# Tuning a minibinder against TolA

The target was the cell envelope integrity protein TolA from Gammaproteobacteria, with this sequence: MEAERAAEQAGQRRPESVSSSASGADINNYVNTIRATIQRRLDASKYAGQRCSLTLHLSRDGTVQAVDHLTGDDNLCNDALAAIYEIDKFPSPPSDGVYAVFKDATLSLRL

The starting design was an 81-residue minibinder: SEFLRRLGLGPRHFFIPENGPPIDLPALASPEQRERRREALERAERMAREGASDQEIRRDVHRAFWAIYDEIEAELARAAQ

The predicted pose of the binder on its target:
Amino acid sequence: MEAERAAEQAGQRRPESVSSSASGADINNYVNTIRATIQRRLDASKYAGQRCSLTLHLSRDGTVQAVDHLTGDDNLCNDALAAIYEIDKFPSPPSDGVYAVFKDATLSLRL
Amino acid sequence: SEFLRRLGLGPRHFFIPENGPPIDLPALASPEQRERRREALERAERMAREGASDQEIRRDVHRAFWAIYDEIEAELARAAQ
Repeated sequence: MEAERAAEQAGQRRPESVSSSASGADINNYVNTIRATIQRRLDASKYAGQRCSLTLHLSRDGTVQAVDHLTGDDNLCNDALAAIYEIDKFPSPPSDGVYAVFKDATLSLRL
Repeated sequence: SEFLRRLGLGPRHFFIPENGPPIDLPALASPEQRERRREALERAERMAREGASDQEIRRDVHRAFWAIYDEIEAELARAAQ
């Protein structure tokens, strides 16, 4: 009985293998890193009050794989898109947990 | 879901203010704000059924979400006082 139950439990065990438990501080710091990297290439005075939402697709090392679904003020969105392409590679996500958040993150920017 | 991804609403959505921390909309929304989020998504589905373009739908949904974000930002500012 106990040996049979133990064998069943061993075959049934399912740990969550991917950590999505990156701390809120780590996530916030990385979002601010992305923002700062983009903002260095933009003249914020040109876009006061403008908004742009976009989806950023990053690889594990921080390389831009795609940017899509841009929605908002065209001037800011077009220039943010150009800035992101020029950057090409953001600082690497500091952990697999942060990467899991930002492999396909939607960012809504207001400068 | 695929519909949400089409709208530019991936699994995580961060509002990034000029100053201050990022806002994770689903995590910080009140019950009323969550209802308004749900209503905006339901409206997006109706717009799609009625033939609206993806860009029109995205603009409508993101406008609704920006309204909620502005409220949460103001609430956080008051809580910090």

The site centred on a TolA strand running from D104 to R110, which paired with the binder's strand through backbone hydrogen bonds. On one side, binder residues F14 and I16 met a hydrophobic surface that included TolA's I27, V31 and L107. The binder's third helix lay across TolA's more polar R51, S53, T71 and R110.

Every verdict on binding here came from a computed assessment of a predicted structure, and nothing was measured. Each variant was made from the best design so far, the incumbent, and compared with it.

## The third helix and the paired strand

When D70->S was introduced, the predicted complex was far weaker. In the starting design, this aspartate on the third helix formed salt bridges with TolA's R51 and R110. Serine is shorter and uncharged, so it probably could not hold those arginines, although the variant's placement was too uncertain to show its contacts.

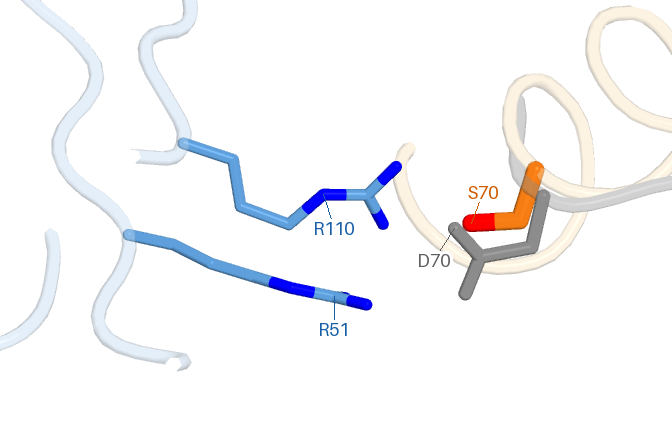
D70->S laid onto the earlier pose, with the old side chain in gray, the new one in orange and TolA's R51 and R110 in blue. Dashes in these pictures mark polar contacts in a single prediction; some don't hold up in repeat predictions, and the text doesn't count them.

Edited by I16->G and P22->F together, the binder was expected to bind much less strongly. I16, on the strand, had rested against TolA's V31, R35, L107 and L109, while P22, in the following loop, had touched TolA's N28 and V31. No reliable binding position emerged. Glycine removes the hydrophobic side chain and makes a strand floppier, a plausible cause, but the bulky phenylalanine may have contributed.

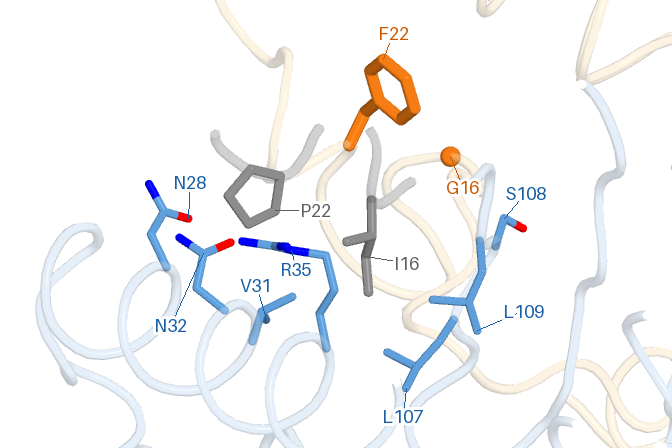
I16->G and P22->F laid onto the earlier pose, near TolA's N28, V31, R35, L107 and L109.

The predicted effect of R5->E with W66->D on affinity was detrimental. On the third helix, W66 had covered TolA's R51, S108, L109 and R110. With aspartate there, the binder shifted, and the new side chain hydrogen-bonded to TolA's H69. In the first helix, position 5 traded a backbone hydrogen bond to that histidine for a salt bridge with TolA's K103. Losing the broad aromatic ring seemed costly, though the mutations were not tested separately.

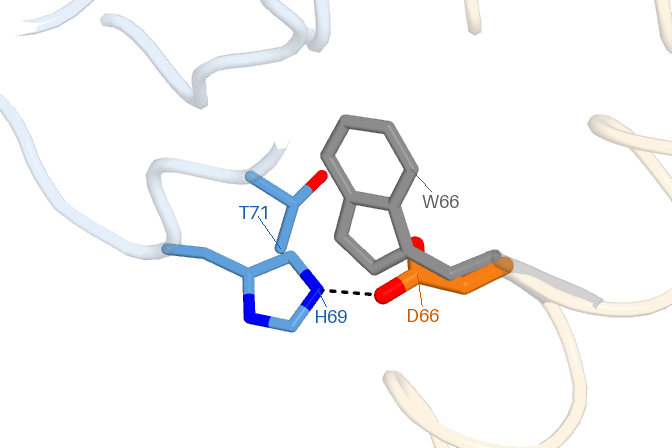
W66->D near TolA's H69 and T71, with the old binder laid onto the new pose.

With R59->S, the modelled complex was about as tight as before. This third-helix arginine had leaned on TolA's T71 and formed a salt bridge with TolA's D74, whereas serine only grazed the threonine. Either those contacts mattered little, or a new salt bridge between binder R5 and TolA's D104 compensated. The starting design remained the incumbent.

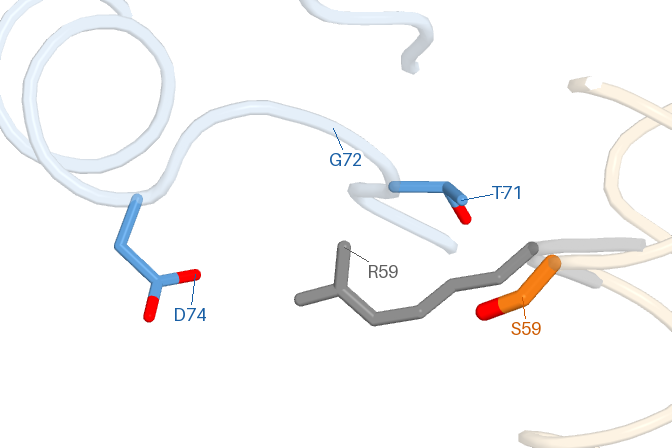
R59->S beside TolA's T71, G72 and D74.

A binder carrying I16->Q was predicted to bind less strongly. Glutamine kept the backbone pairing with TolA's S108 and still reached its V31 and R35, but lost contact with its L107 and L109. A polar amide was probably a poor match for those leucines.

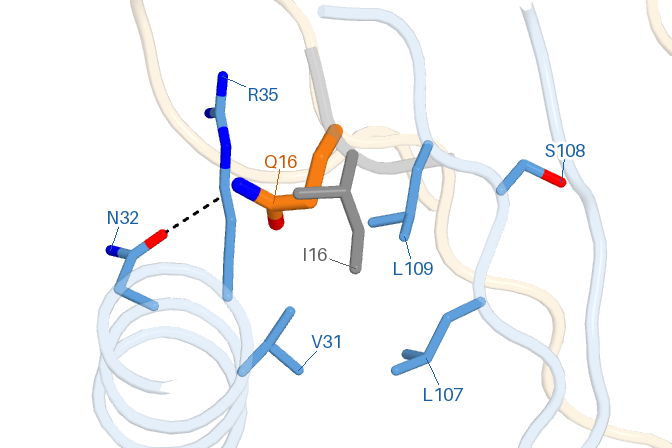
I16->Q among TolA's V31, R35, L107 and L109.

For P17->S, the computed effect on affinity was beneficial, and this variant became the incumbent. Proline and serine alike only brushed TolA's R35 and R110, so their own contacts did not explain the gain. One possibility is that serine, free of proline's ring, let the strand settle more comfortably.

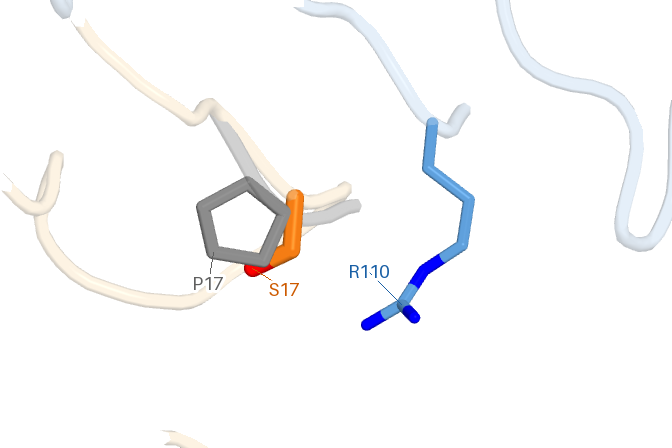
P17->S near TolA's R110, with the old binder laid onto the new pose.

## The flanking loops and nearby contacts

When G8->Y and P22->L were introduced, the predicted complex was far weaker. In the loop before the strand, the backbone of G8 had hydrogen-bonded to TolA's T55 and T106, and tyrosine kept only the bond to T106. Leucine lost the hold that P22 had on TolA's N28, V31 and N32, although binder P21 picked up N32. This variant alone could not apportion the blame.

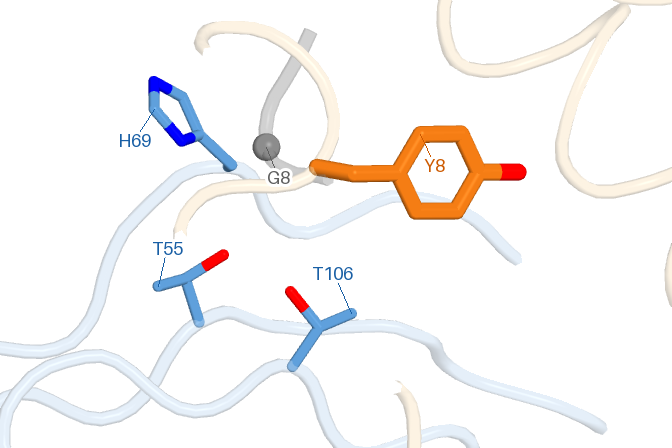
G8->Y beside TolA's T55, H69 and T106.

With L9->V and I16->M, the binder was expected to bind less strongly. Loop position 9 hardly reached TolA's T106 either way, and methionine kept the same partners as isoleucine, including TolA's V31, L107 and L109. Elsewhere, binder H62 came away from TolA's T71. The contacts explained little, though methionine's flexible chain may suit a strand less well than branched isoleucine.

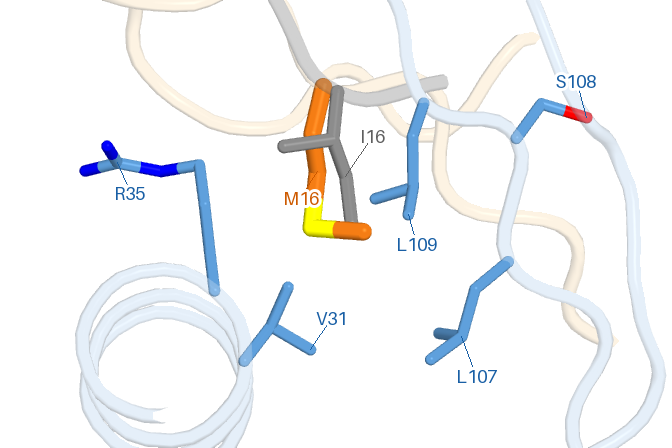
I16->M among TolA's V31, R35, L107 and L109.

The modelled effect of L9->E with R59->E was detrimental to affinity. Position 9 stayed at the fringe of TolA's T106, position 59 slipped away from TolA's T71, and binder H62 lost its packing against TolA's S53 and T71. Since serine had been tolerated at 59, added negative charge or the loss of L9 seemed a likelier cause than the missing arginine.

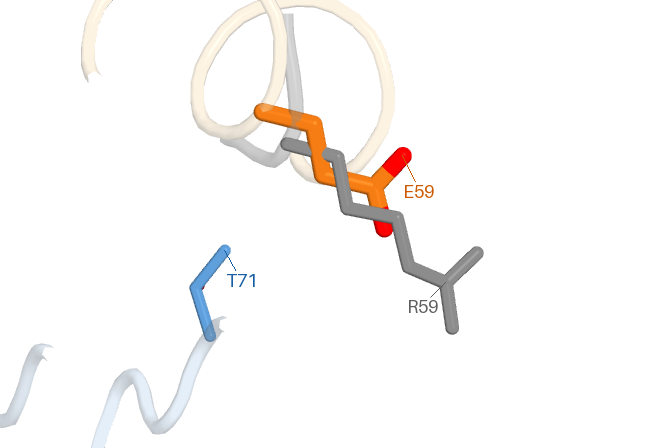
R59->E beside TolA's T71.

When P22->L was introduced alone, the predicted complex was essentially no tighter or weaker, and the mutation was not kept. Leucine gave up TolA's N28 but still lay against its V31 and N32, while binder F14 gained contact with TolA's A105. This suggested that the earlier large loss came from G8->Y, by itself or in combination with the leucine.

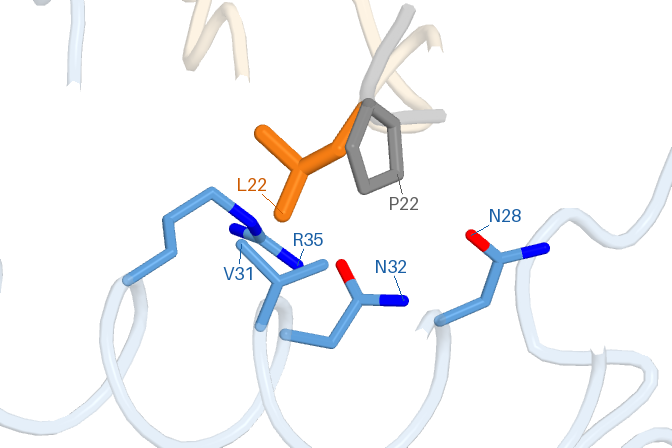
P22->L beside TolA's N28, V31, N32 and R35.

Edited by G8->E, the binder was predicted to bind much less strongly. The backbone hydrogen bonds to TolA's T55 and T106 disappeared, and glutamate found no lasting partner. Binder R58 also switched its hydrogen bond from TolA's T71 to H69. Together with the tyrosine result, this suggested that the loop needed glycine's small size or backbone freedom.

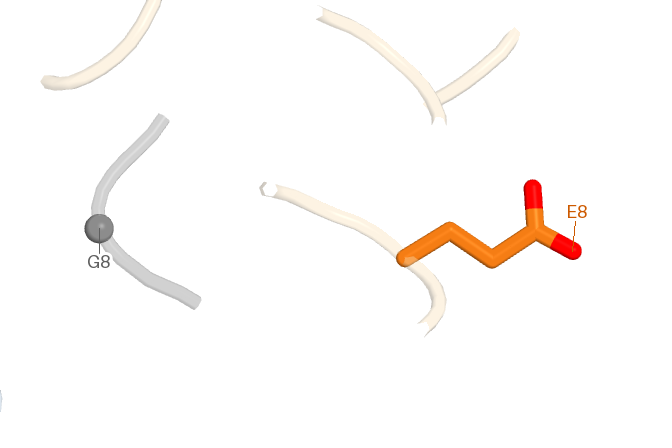
G8->E with the old binder laid onto the new pose and no TolA residue close enough to be drawn.

## The aromatic side chains

The expected effect of F14->W with W66->Y on affinity was detrimental. Tryptophan at 14 kept the strand pairing and the contacts with TolA's I27, V31, F102 and L107, but lost V101. Tyrosine at 66 gave up packing against TolA's L109 and R110, and made hydrogen bonds to TolA's S53 and the backbone of its C52 and L109. Binder H62 lost its own bond to that serine. The new polar contacts apparently did not repay these losses, though either mutation could have been responsible.

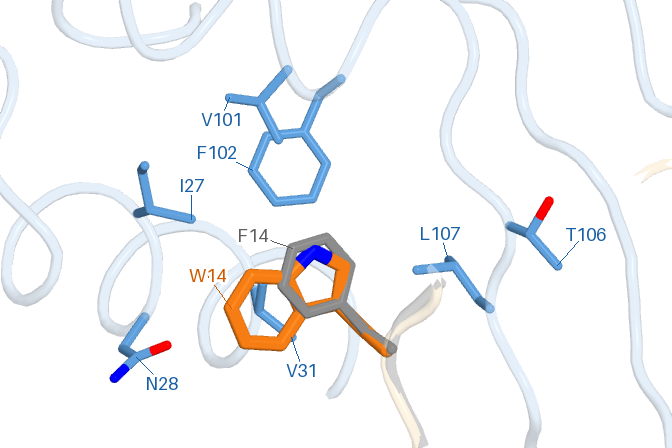
F14->W among TolA's I27, V31, V101, F102 and L107.

When F15->Y was introduced, the modelled complex was tighter, and the mutation joined P17->S in the incumbent. Either ring at this strand position lay against TolA's S108, so the contacts offered no clear reason. Perhaps the hydroxyl suited the polar surroundings on this face.

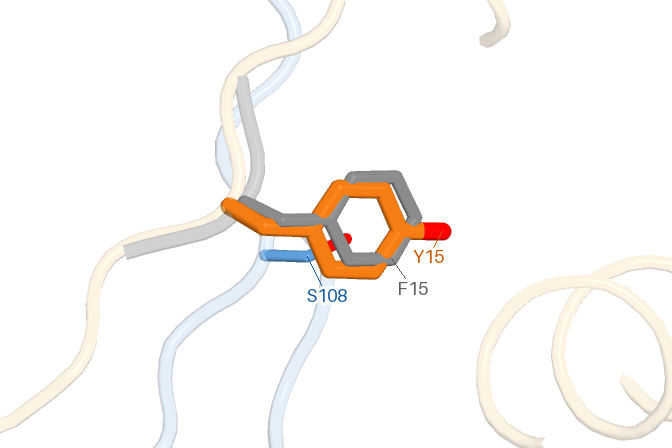
F15->Y beside TolA's S108.

## Around the strand and along the third helix

Given P11->N and R37->M, the binder was predicted to bind much more strongly, and both mutations were carried forward. P11, in the loop before the strand, had made no stable contact. Asparagine nestled against TolA's D104 and A105 and hydrogen-bonded to the D104 backbone and to T106. Position 37, in the second helix, had no lasting contact before or after, so asparagine looked the likelier contributor, though it was never tested alone.

Other contacts moved too. Binder G8, E18 and Q55 gained contacts with TolA's H69, L111 and L70, respectively, while binder H62 lost its hydrogen bond to TolA's S53 and binder D70 its salt bridge with TolA's R110.

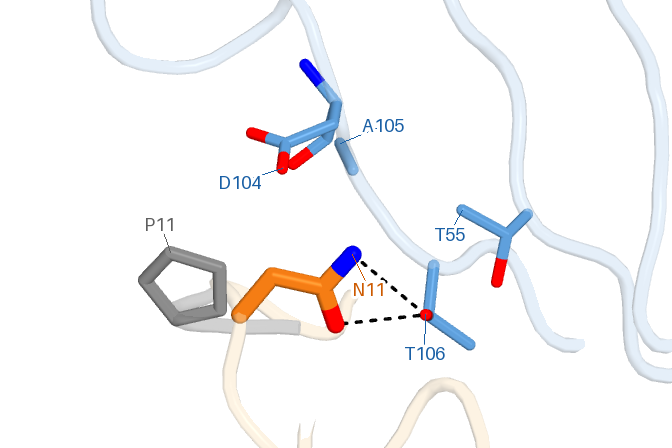
P11->N beside TolA's T55, D104, A105 and T106.

The computed effect of N11->F with I16->K on affinity was strongly detrimental, and the variant could not be placed with confidence. A phenylalanine side chain cannot reproduce asparagine's hydrogen bonds to TolA's D104 and T106, and lysine would bring a charge toward TolA's V31, L107 and L109. Either could have undermined the interface.

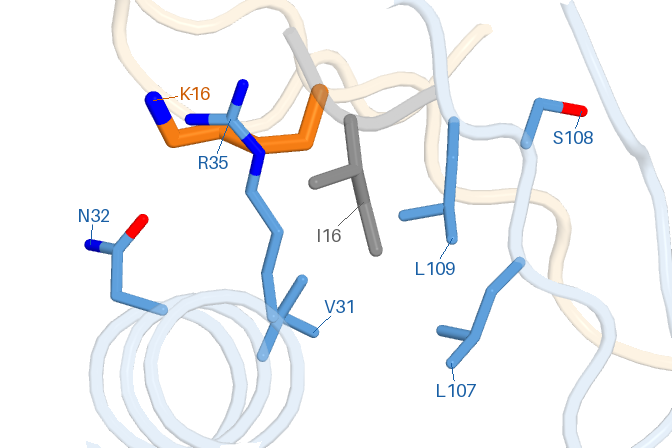
I16->K laid onto the earlier pose, among TolA's V31, R35, L107 and L109.

When Q55->I and E73->Y were introduced in the third helix, the predicted complex was far weaker. Q55 had hydrogen-bonded to the backbone of TolA's L70, and E73 had formed a salt bridge with TolA's R110. Neither replacement held a steady contact, and binder E18 also lost backbone hydrogen bonds to TolA's R35 and Q39. New contacts, such as binder Y15 against TolA's R110, apparently could not offset the lost polar interactions.

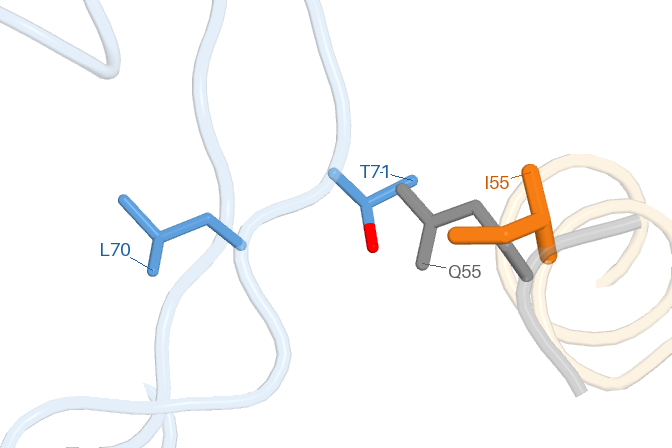
Q55->I beside TolA's L70 and T71.

## The whole interface

The best design carried P11->N, F15->Y, P17->S and R37->M. Its interface was modelled with confidence, and it was predicted to bind far more strongly than the starting design.

Its sequence was: SEFLRRLGLGNRHFYISENGPPIDLPALASPEQRERMREALERAERMAREGASDQEIRRDVHRAFWAIYDEIEAELARAAQ

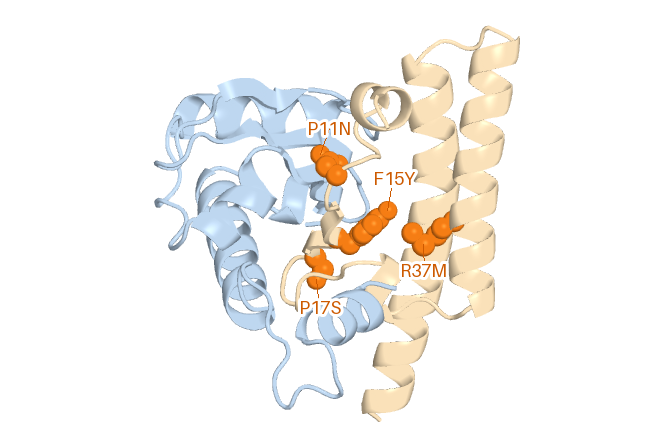
The final complex, with TolA in pale blue, the binder in pale orange and the side chains that differ from the start as orange spheres.

The predictions favored a binder strand paired with TolA's T106 to R110, with phenylalanine at 14 and isoleucine at 16 covering the hydrophobic surface around TolA's V31 and L107. Every variant that replaced I16 fared worse, though only glutamine was tried alone. Tyrosine was preferred to phenylalanine at 15, and serine to proline at 17. In the preceding loop, the favored arrangement had glycine at 8 and a hydrogen-bonding asparagine at 11.

On the third helix, the predictions favored a broad aromatic side chain at 66 and acidic ones at 70 and 73, facing TolA's R51 and R110, along with a polar side chain at 55. Of these, only position 70 was tested alone. Leucine at 22 and serine at 59 were tolerated. The models argued against adding a large side chain at 8, putting a polar group at 16, or removing the binder's negative charge opposite TolA's arginines.